Scientist: The surface this minibinder covers is a mostly helical patch near the C-terminus of nucleoside diphosphate kinase from Clostridium perfringens.

The target sequence is MRLEKSLVLIKPDAVERNLIGKILEVYEGAGLKIKAMEMKQINKDFAEKHYEEHRDKQFFNSLIKYITRSPLVALILEGEDAIDKIRSLNGATNPEKAEFGTIRRRFALSGTENSVHASDSIESAEKEIKLWFPKVFYEEICG

The 64-residue starting binder is MTPEERKELIDELDEIFDDLVASLRRAKRSGAPGAPEAARRNKEAIKIVFEMIEQLSAEQEAAQ

Co-folded model of the target and the binder:
């Protein structure tokens, strides 16, 4: 058993619908600790860094437009097996295939407007934490 | 400096930052003589590079 950190986003579609509190309740109810939390609207250049892996995909421009359209909440969540636990709490990307009780089954509007993001590995979490919370990352490395 | 030149410099400094972090992690894992001093020097360099990145990033954001 090992404490892990994940980068989690409450995306614009969920923030616009006042779902921040309901989503945070799911994460904290599962025993995850909020280590950092910031509400912001990101610009195109920042979004392109986060989604660099998808740069060549047909949906890339729509994804950038979506994630930049209004404020989101970025989080660092920590807990035992947090990477897998948070992804299980989120549910499948397509909300129609998400299991009952998951965040996406309850709240997501579509596969694109799917309310939440979570890092898919320890390696991705480190890269994403460095991008979204660079000062937190620096302090952990050098602190 | 142009916005394009600043972005390129930020990208280069980010690569240096990553290399220094990898070096710090190797020094922390090492039992070799001199490893604690190498870790200290790496932390000093990381601080300088991090502060440069933060300053340039703020300037880039203000220019947009």
């Amino acid at each position: 058993m090992r404490l892990e950190k994940s980068l989690v986003l409450i995306k614009p579609d969920a923030v616009e619908r006042n779902l921040i509190g309901k989503i945070l309740e799911v994460y904290e109810g599962a025993g995850l600790k909020i280590k950092a939390m910031e509400m912001k609207q990101i610009n195109k250049d920042f979004a392109e860094k986060h989604y660099e892996e998808h740069r060549d995909k047909q949906f890339f421009n729509s994804l950038i437009k979506y994630i930049t359209r209004s404020p989101l909440v970025a989080l660092i969540l920590e807990g035992e097996d947090a990477i897998d636990k948070i992804r299980s709490l989120n549910g499948a990307t397509n909300p129609e295939k998400a299991e009952f009780g998951t965040i996406r089954r309850r709240f997501a509007l579509s596969g694109t407007e799917n309310s939440v993001h979570a890092s898919d590995s320890i390696e991705s979490a480190e890269k994403e934490i460095k991008l979204w919370f660079p000062k937190v990352f620096y302090e952990e490395i050098c602190g | 400096m142009t916005p394009e030149e600043r972005k390129e410099l930020i990208d280069e400094l980010d690569e240096i930052f990553d290399d220094l972090v990898a070096s710090l992690r190797r020094a922390k894992r090492s039992g070799a003589p001199g490893a604690p001093e190498a870790a200290r020097r790496n932390k000093e360099a990381i601080k300088i590079v991090f502060e440069m990145i933060e300053q340039l990033s703020a300037e880039q954001e203000a220019a947009q």

How do they meet?

Colleague: The binder's first helix faces the target's charged Glu126 and Lys130 and nonpolar Phe137 and Ile141. Its second helix covers target Pro134, Lys135, Tyr138 and Cys142. All structures and binding changes here are computed by a model, not measured.

Scientist: The first mutant is E54M, in the second helix, where the binder's Glu54 only grazes target Pro134. What happens?

Colleague: It is predicted to strengthen binding and becomes the incumbent, the design to beat. Met54 rests against target Pro134 and Lys135, probably because a flexible nonpolar chain suits the proline ring and the lysine's carbon stem.

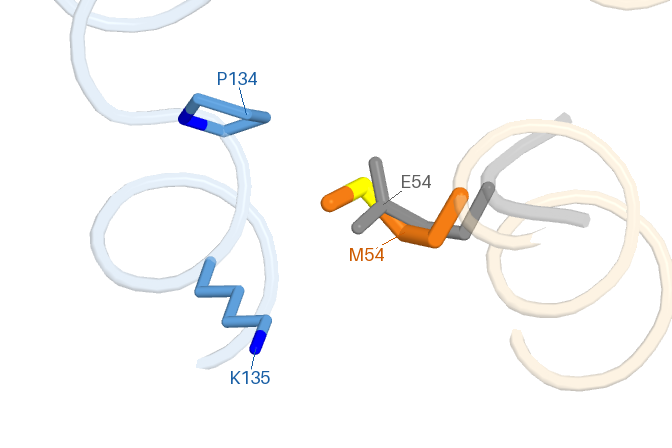
E54M beside target Pro134 and Lys135, with the old side chain gray, the new one orange and target residues blue. Dashes in these pictures mark polar contacts in a single prediction; the text goes by what most predictions agree on, which may be fewer bonds.

Scientist: What about E15V with K28R, in the first helix? Binder Glu15 has no lasting target contact, while Lys28 hydrogen-bonds to the backbone of target Ile141.

Colleague: The pair is predicted to strengthen binding, so both join the incumbent. Val15 makes no regular contact, Arg28 keeps the backbone bond, and binder Lys43 gains one to the backbone of target Cys142. That bond may help, but neither change can be credited alone.

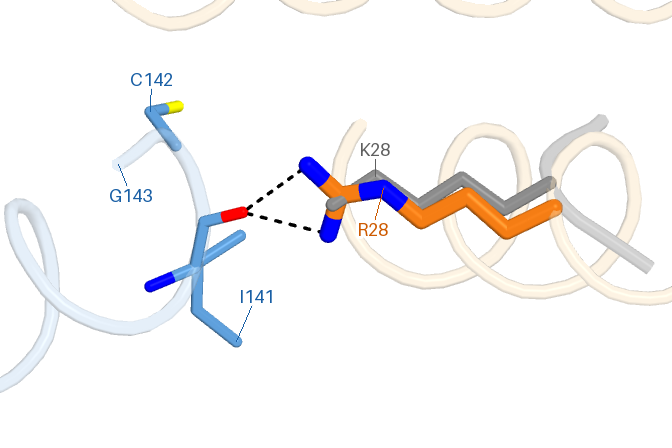
K28R with target Ile141, Cys142 and Gly143.

Scientist: Arg25, in the binder's first helix, forms a salt bridge with target Glu126. How does R25L fare?

Colleague: Binding is predicted to weaken, and the incumbent stays. Leu25 has no persistent target contact, and losing the charge pair is the likely cost.

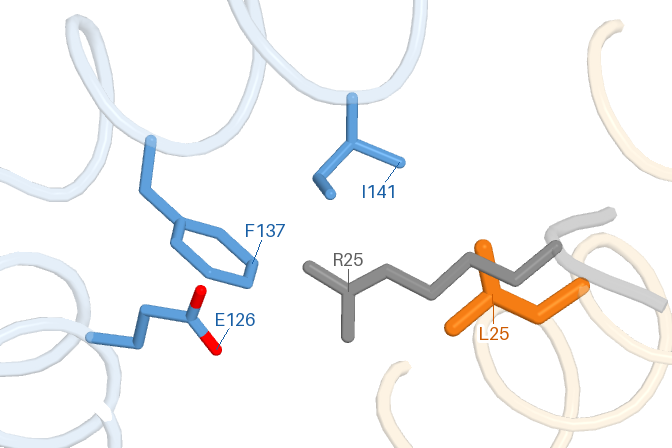
R25L with target Glu126, Phe137 and Ile141.

Scientist: And R25A, at the same bridging arginine?

Colleague: That is predicted to weaken binding greatly. Ala25 doesn't engage the target, and binder Lys43 loses its bond to target Cys142. Both losses may contribute.

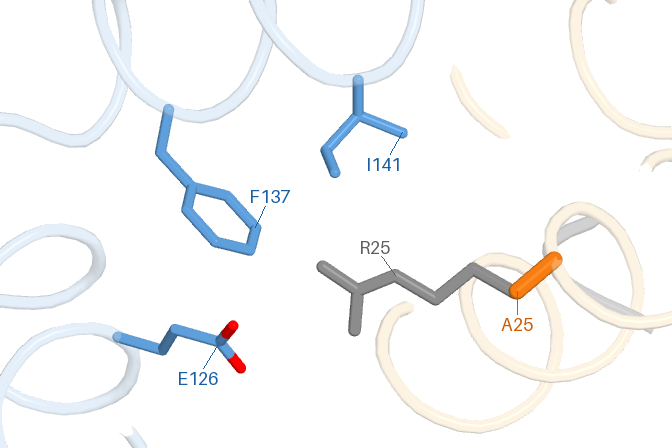
R25A with target Glu126, Phe137 and Ile141.

Scientist: Take K43I with I46K, in the second helix. Binder Lys43 touches and hydrogen-bonds to target Cys142, while Ile46 lies against target Tyr138 and Cys142.

Colleague: Together they are predicted to weaken binding sharply, and the binder cannot be placed reliably. A charge at position 46 may disturb nonpolar packing, and isoleucine's side chain cannot hydrogen-bond, but the effects aren't separable.

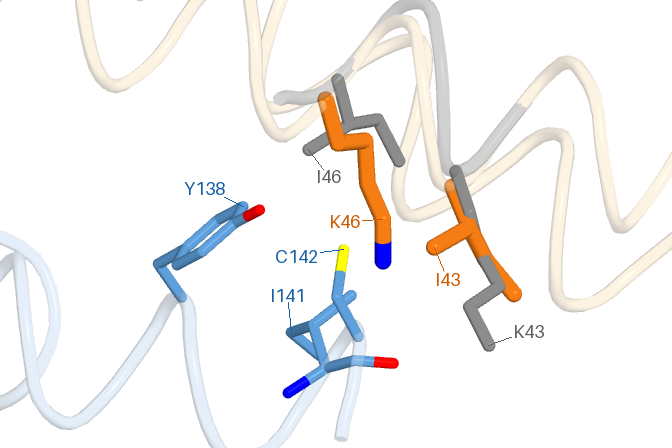
K43I and I46K laid onto the earlier design's pose, with target Tyr138, Ile141 and Cys142.

Scientist: In the incumbent, Met54 leans on target Pro134. What does M54R do?

Colleague: It is predicted to weaken binding, so methionine stays. Arg54 finds no stable partner. With both glutamate and arginine trailing methionine, this spot seems to prefer a nonpolar chain.

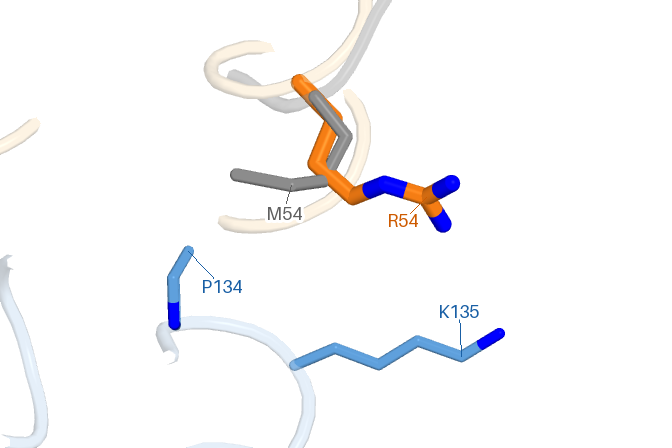
M54R beside target Pro134 and Lys135.

Scientist: Binder Asp14 and Asp18, a turn apart in the first helix, both form salt bridges with target Lys130. What of D14I with D18L?

Colleague: This mutant is predicted to weaken binding severely, with no trustworthy bound arrangement. Removing both acids probably leaves the lysine without a countercharge, though their separate importance is unknown.

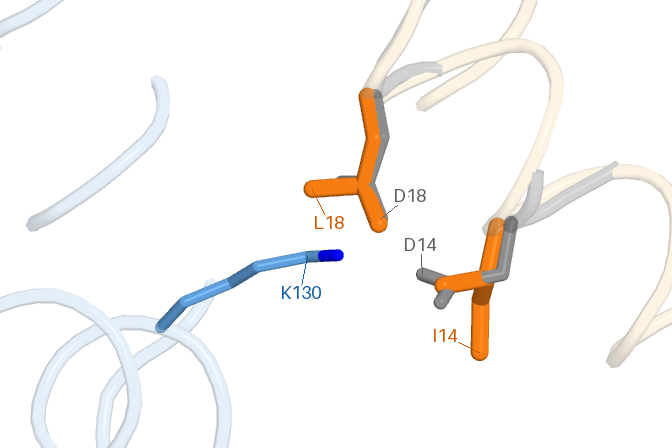
D14I and D18L laid onto the earlier design's pose, with target Lys130.

Scientist: D14Y with R25I changes the binder's salt-bridge partners for target Lys130 and Glu126, respectively. The result?

Colleague: Binding is predicted to weaken greatly. The pose is too uncertain for reading contacts, but neither replacement is charged, so lost ion pairs are a plausible cause.

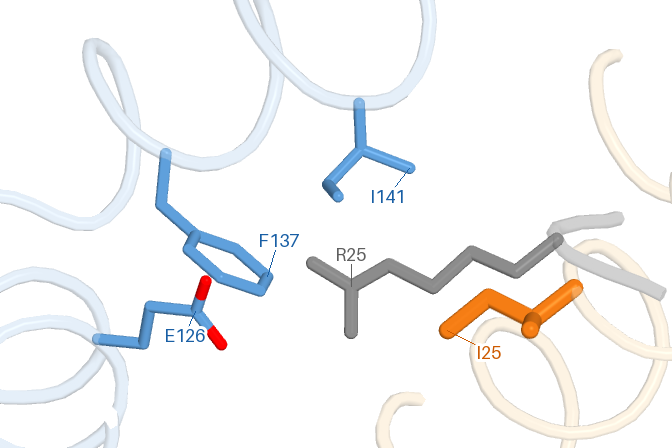
R25I with target Glu126, Phe137 and Ile141.

Scientist: Phe50, in the binder's second helix, sits against target Pro134, Lys135 and Tyr138. How about F50L?

Colleague: It is predicted to weaken binding by a wide margin. Leu50 keeps Pro134 and Tyr138 but loses Lys135. Binder Met54 shifts from Pro134 to Lys135, and binder Val21 leaves target Ile141, suggesting that the smaller side chain unsettles packing across both helices.

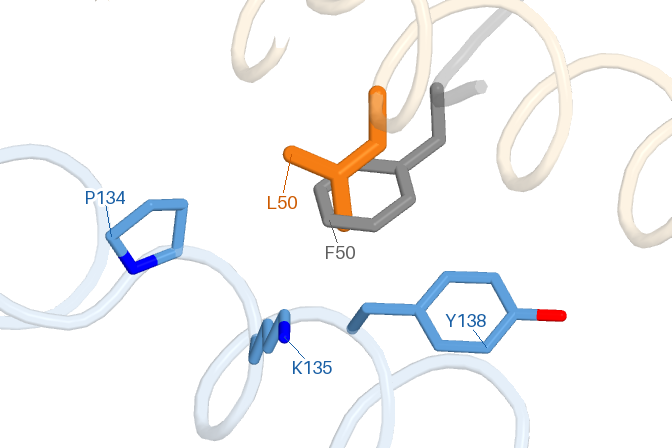
F50L with target Pro134, Lys135 and Tyr138.

Scientist: R25N puts a neutral polar residue where arginine pairs with target Glu126. What follows?

Colleague: The change is predicted to weaken binding substantially. Asn25 holds no target contact, and the bond from binder Lys43 to target Cys142 disappears. Polarity alone apparently cannot replace arginine's reach and charge.

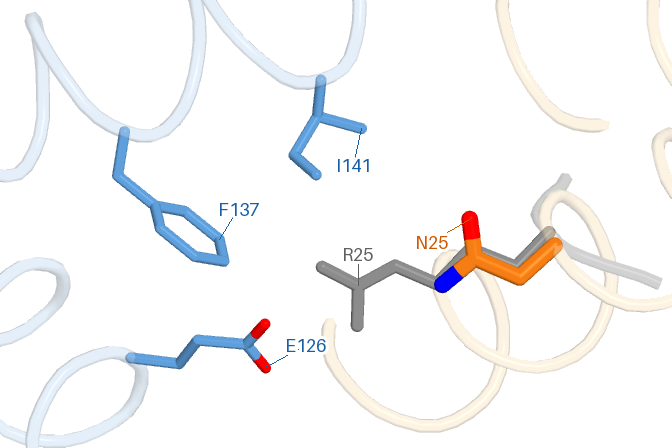
R25N with target Glu126, Phe137 and Ile141.

Scientist: And F50K, replacing the ring that meets target Pro134, Lys135 and Tyr138?

Colleague: Binding is predicted to weaken sharply, and no dependable pose emerges. Lysine lacks the ring's broad face and may be repelled by target Lys135.

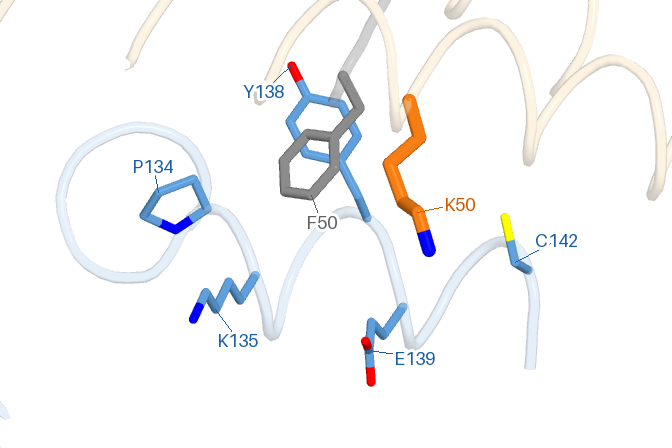
F50K with target Pro134, Lys135, Tyr138, Glu139 and Cys142.

Scientist: Consider V21I with F50W. Binder Val21 touches target Ile141, and Phe50 occupies that same patch.

Colleague: The combination is predicted to weaken binding greatly. Ile21 still meets Ile141, while Trp50 keeps target Lys135 and Tyr138 but loses Pro134. The larger ring may fit poorly, although V21I could share the blame.

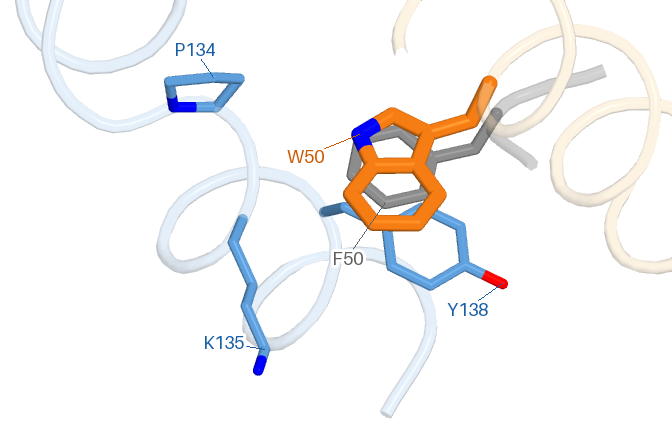
F50W with target Pro134, Lys135 and Tyr138.

Scientist: What about D18E with K47T? Binder Asp18 bridges to target Lys130, and Lys47, in the second helix, lies against target Tyr138.

Colleague: Predicted binding is about level, so the incumbent stands. Glu18 keeps the bridge and also presses against Lys130, while Thr47 touches Tyr138 and hydrogen-bonds to it. Preserved charge and packing may explain the tolerance, but the added contacts bring no evident net gain.

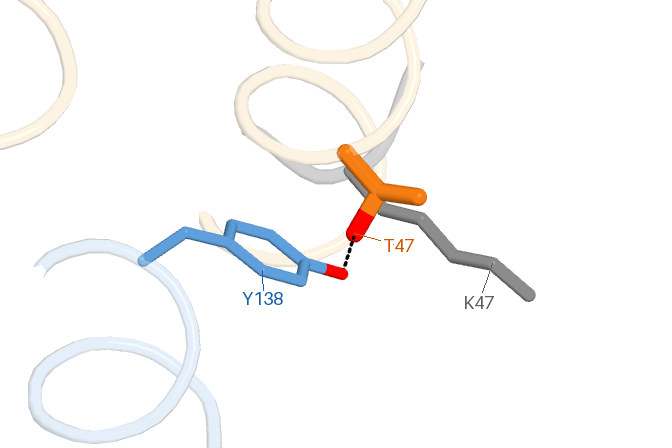
K47T beside target Tyr138.

Scientist: How does R25V do, in place of the arginine paired with target Glu126?

Colleague: It is predicted to weaken binding heavily. Val25 makes no sustained contact, again pointing to the missing bridge. The contacts don't explain why leucine costs less.

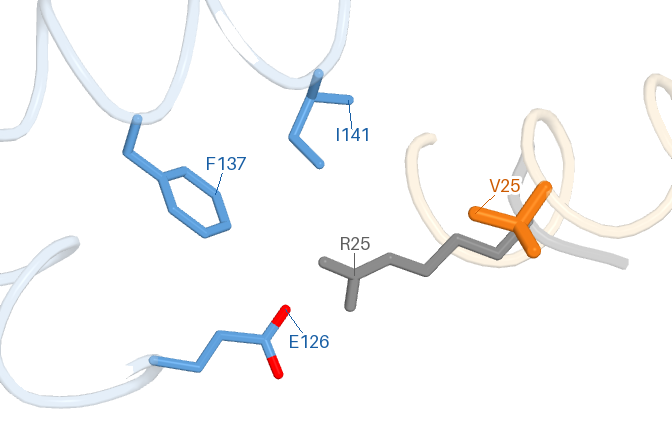
R25V with target Glu126, Phe137 and Ile141.

Scientist: And R25P, at that same salt bridge?

Colleague: Binding is predicted to weaken severely, and the binder's placement is unresolved. Proline removes the charge and may also distort the first helix.

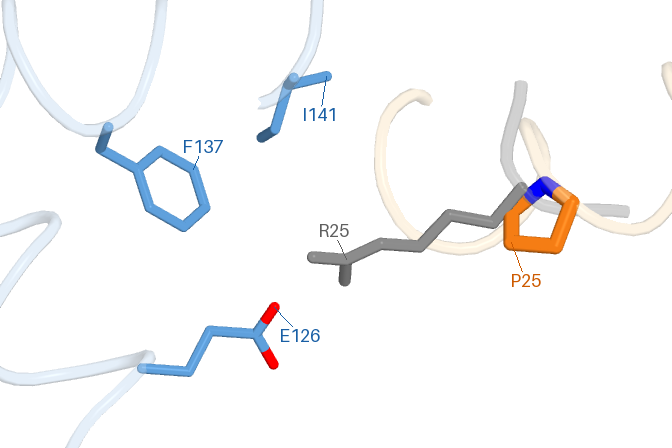
R25P with target Glu126, Phe137 and Ile141.

Scientist: Ala39, in the binder's second helix, has no regular target contact. What does A39I do?

Colleague: It is predicted to strengthen binding and enters the incumbent. Ile39 has no regular contact either, so the interface doesn't explain the gain. Better packing within the binder is one possibility.

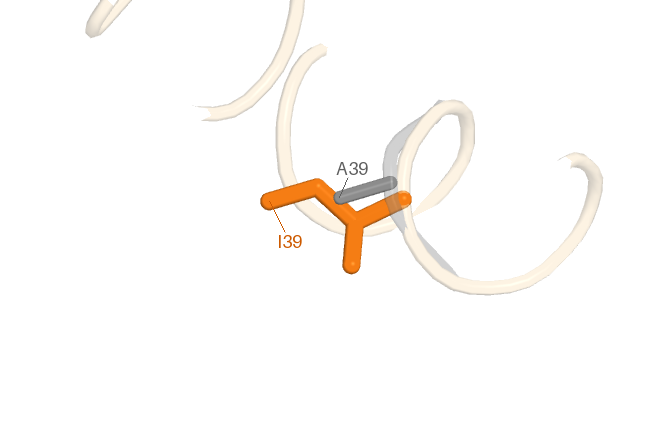
A39I, with no target residue close enough to draw.

Scientist: Binder Glu51, on that helix, also lacks a lasting target partner. What about E51D?

Colleague: Predicted binding is essentially unchanged, and Glu51 stays. Asp51 is likewise unengaged, so shortening this acid probably matters little.

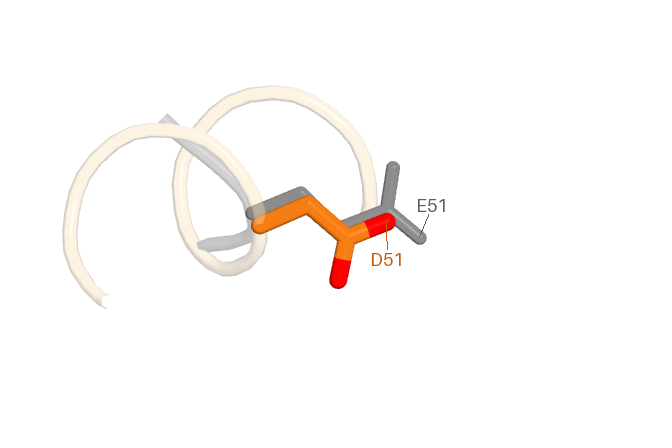
E51D, with no target residue near enough to show.

Scientist: Binder Ile46 rests on target Tyr138 and Cys142. How does I46T compare?

Colleague: Binding is predicted to hold about steady, and the incumbent keeps isoleucine. Thr46 touches the same residues, suggesting that a smaller branched side chain suffices.

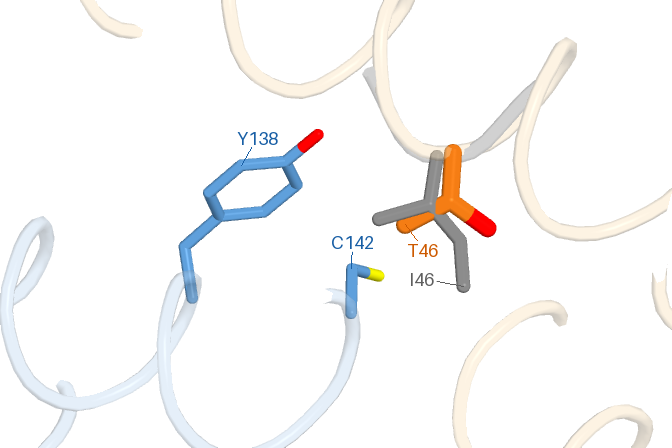
I46T with target Tyr138 and Cys142.

Scientist: Which design comes out best overall?

Colleague: The one carrying E15V, K28R, A39I and E54M, a set predicted to strengthen binding greatly over the start, with a confidently modelled interface.

Its sequence is MTPEERKELIDELDVIFDDLVASLRRARRSGAPGAPEAIRRNKEAIKIVFEMIMQLSAEQEAAQ

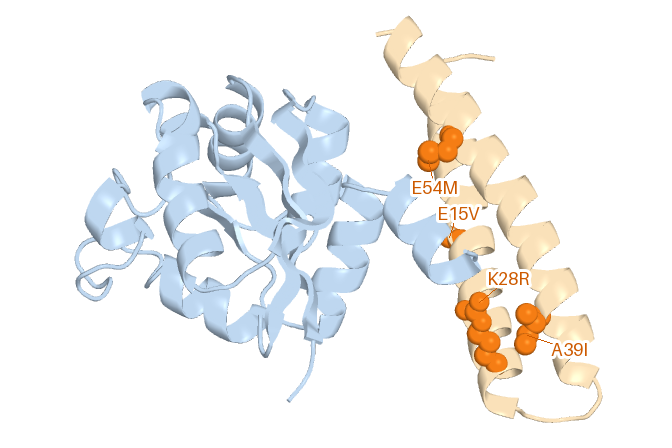
The whole final complex, with the target pale blue, the binder pale orange and side chains that differ from the start as orange spheres.

Scientist: So what does this target want from a binder?

Colleague: On the binder's first helix, the predictions favor complementary charges: acids at 14 and 18 for target Lys130, and arginine at 25 for target Glu126. Binder Phe17 and Val21 supply nonpolar packing against target Phe137 and Ile141, and binder Arg28 bonds to the Ile141 backbone, though none of these three is tested alone.

On the second helix, they favor phenylalanine at 50 against target Pro134, Lys135 and Tyr138, with methionine beside it at 54 and isoleucine at 39, away from the contacts. Position 46 accepts isoleucine or threonine against target Tyr138 and Cys142, flanked by binder Lys43 and Lys47.

They disfavor replacing binder Arg25 or Phe50, removing both acids together, putting a charge at 54, or combining K43I with I46K.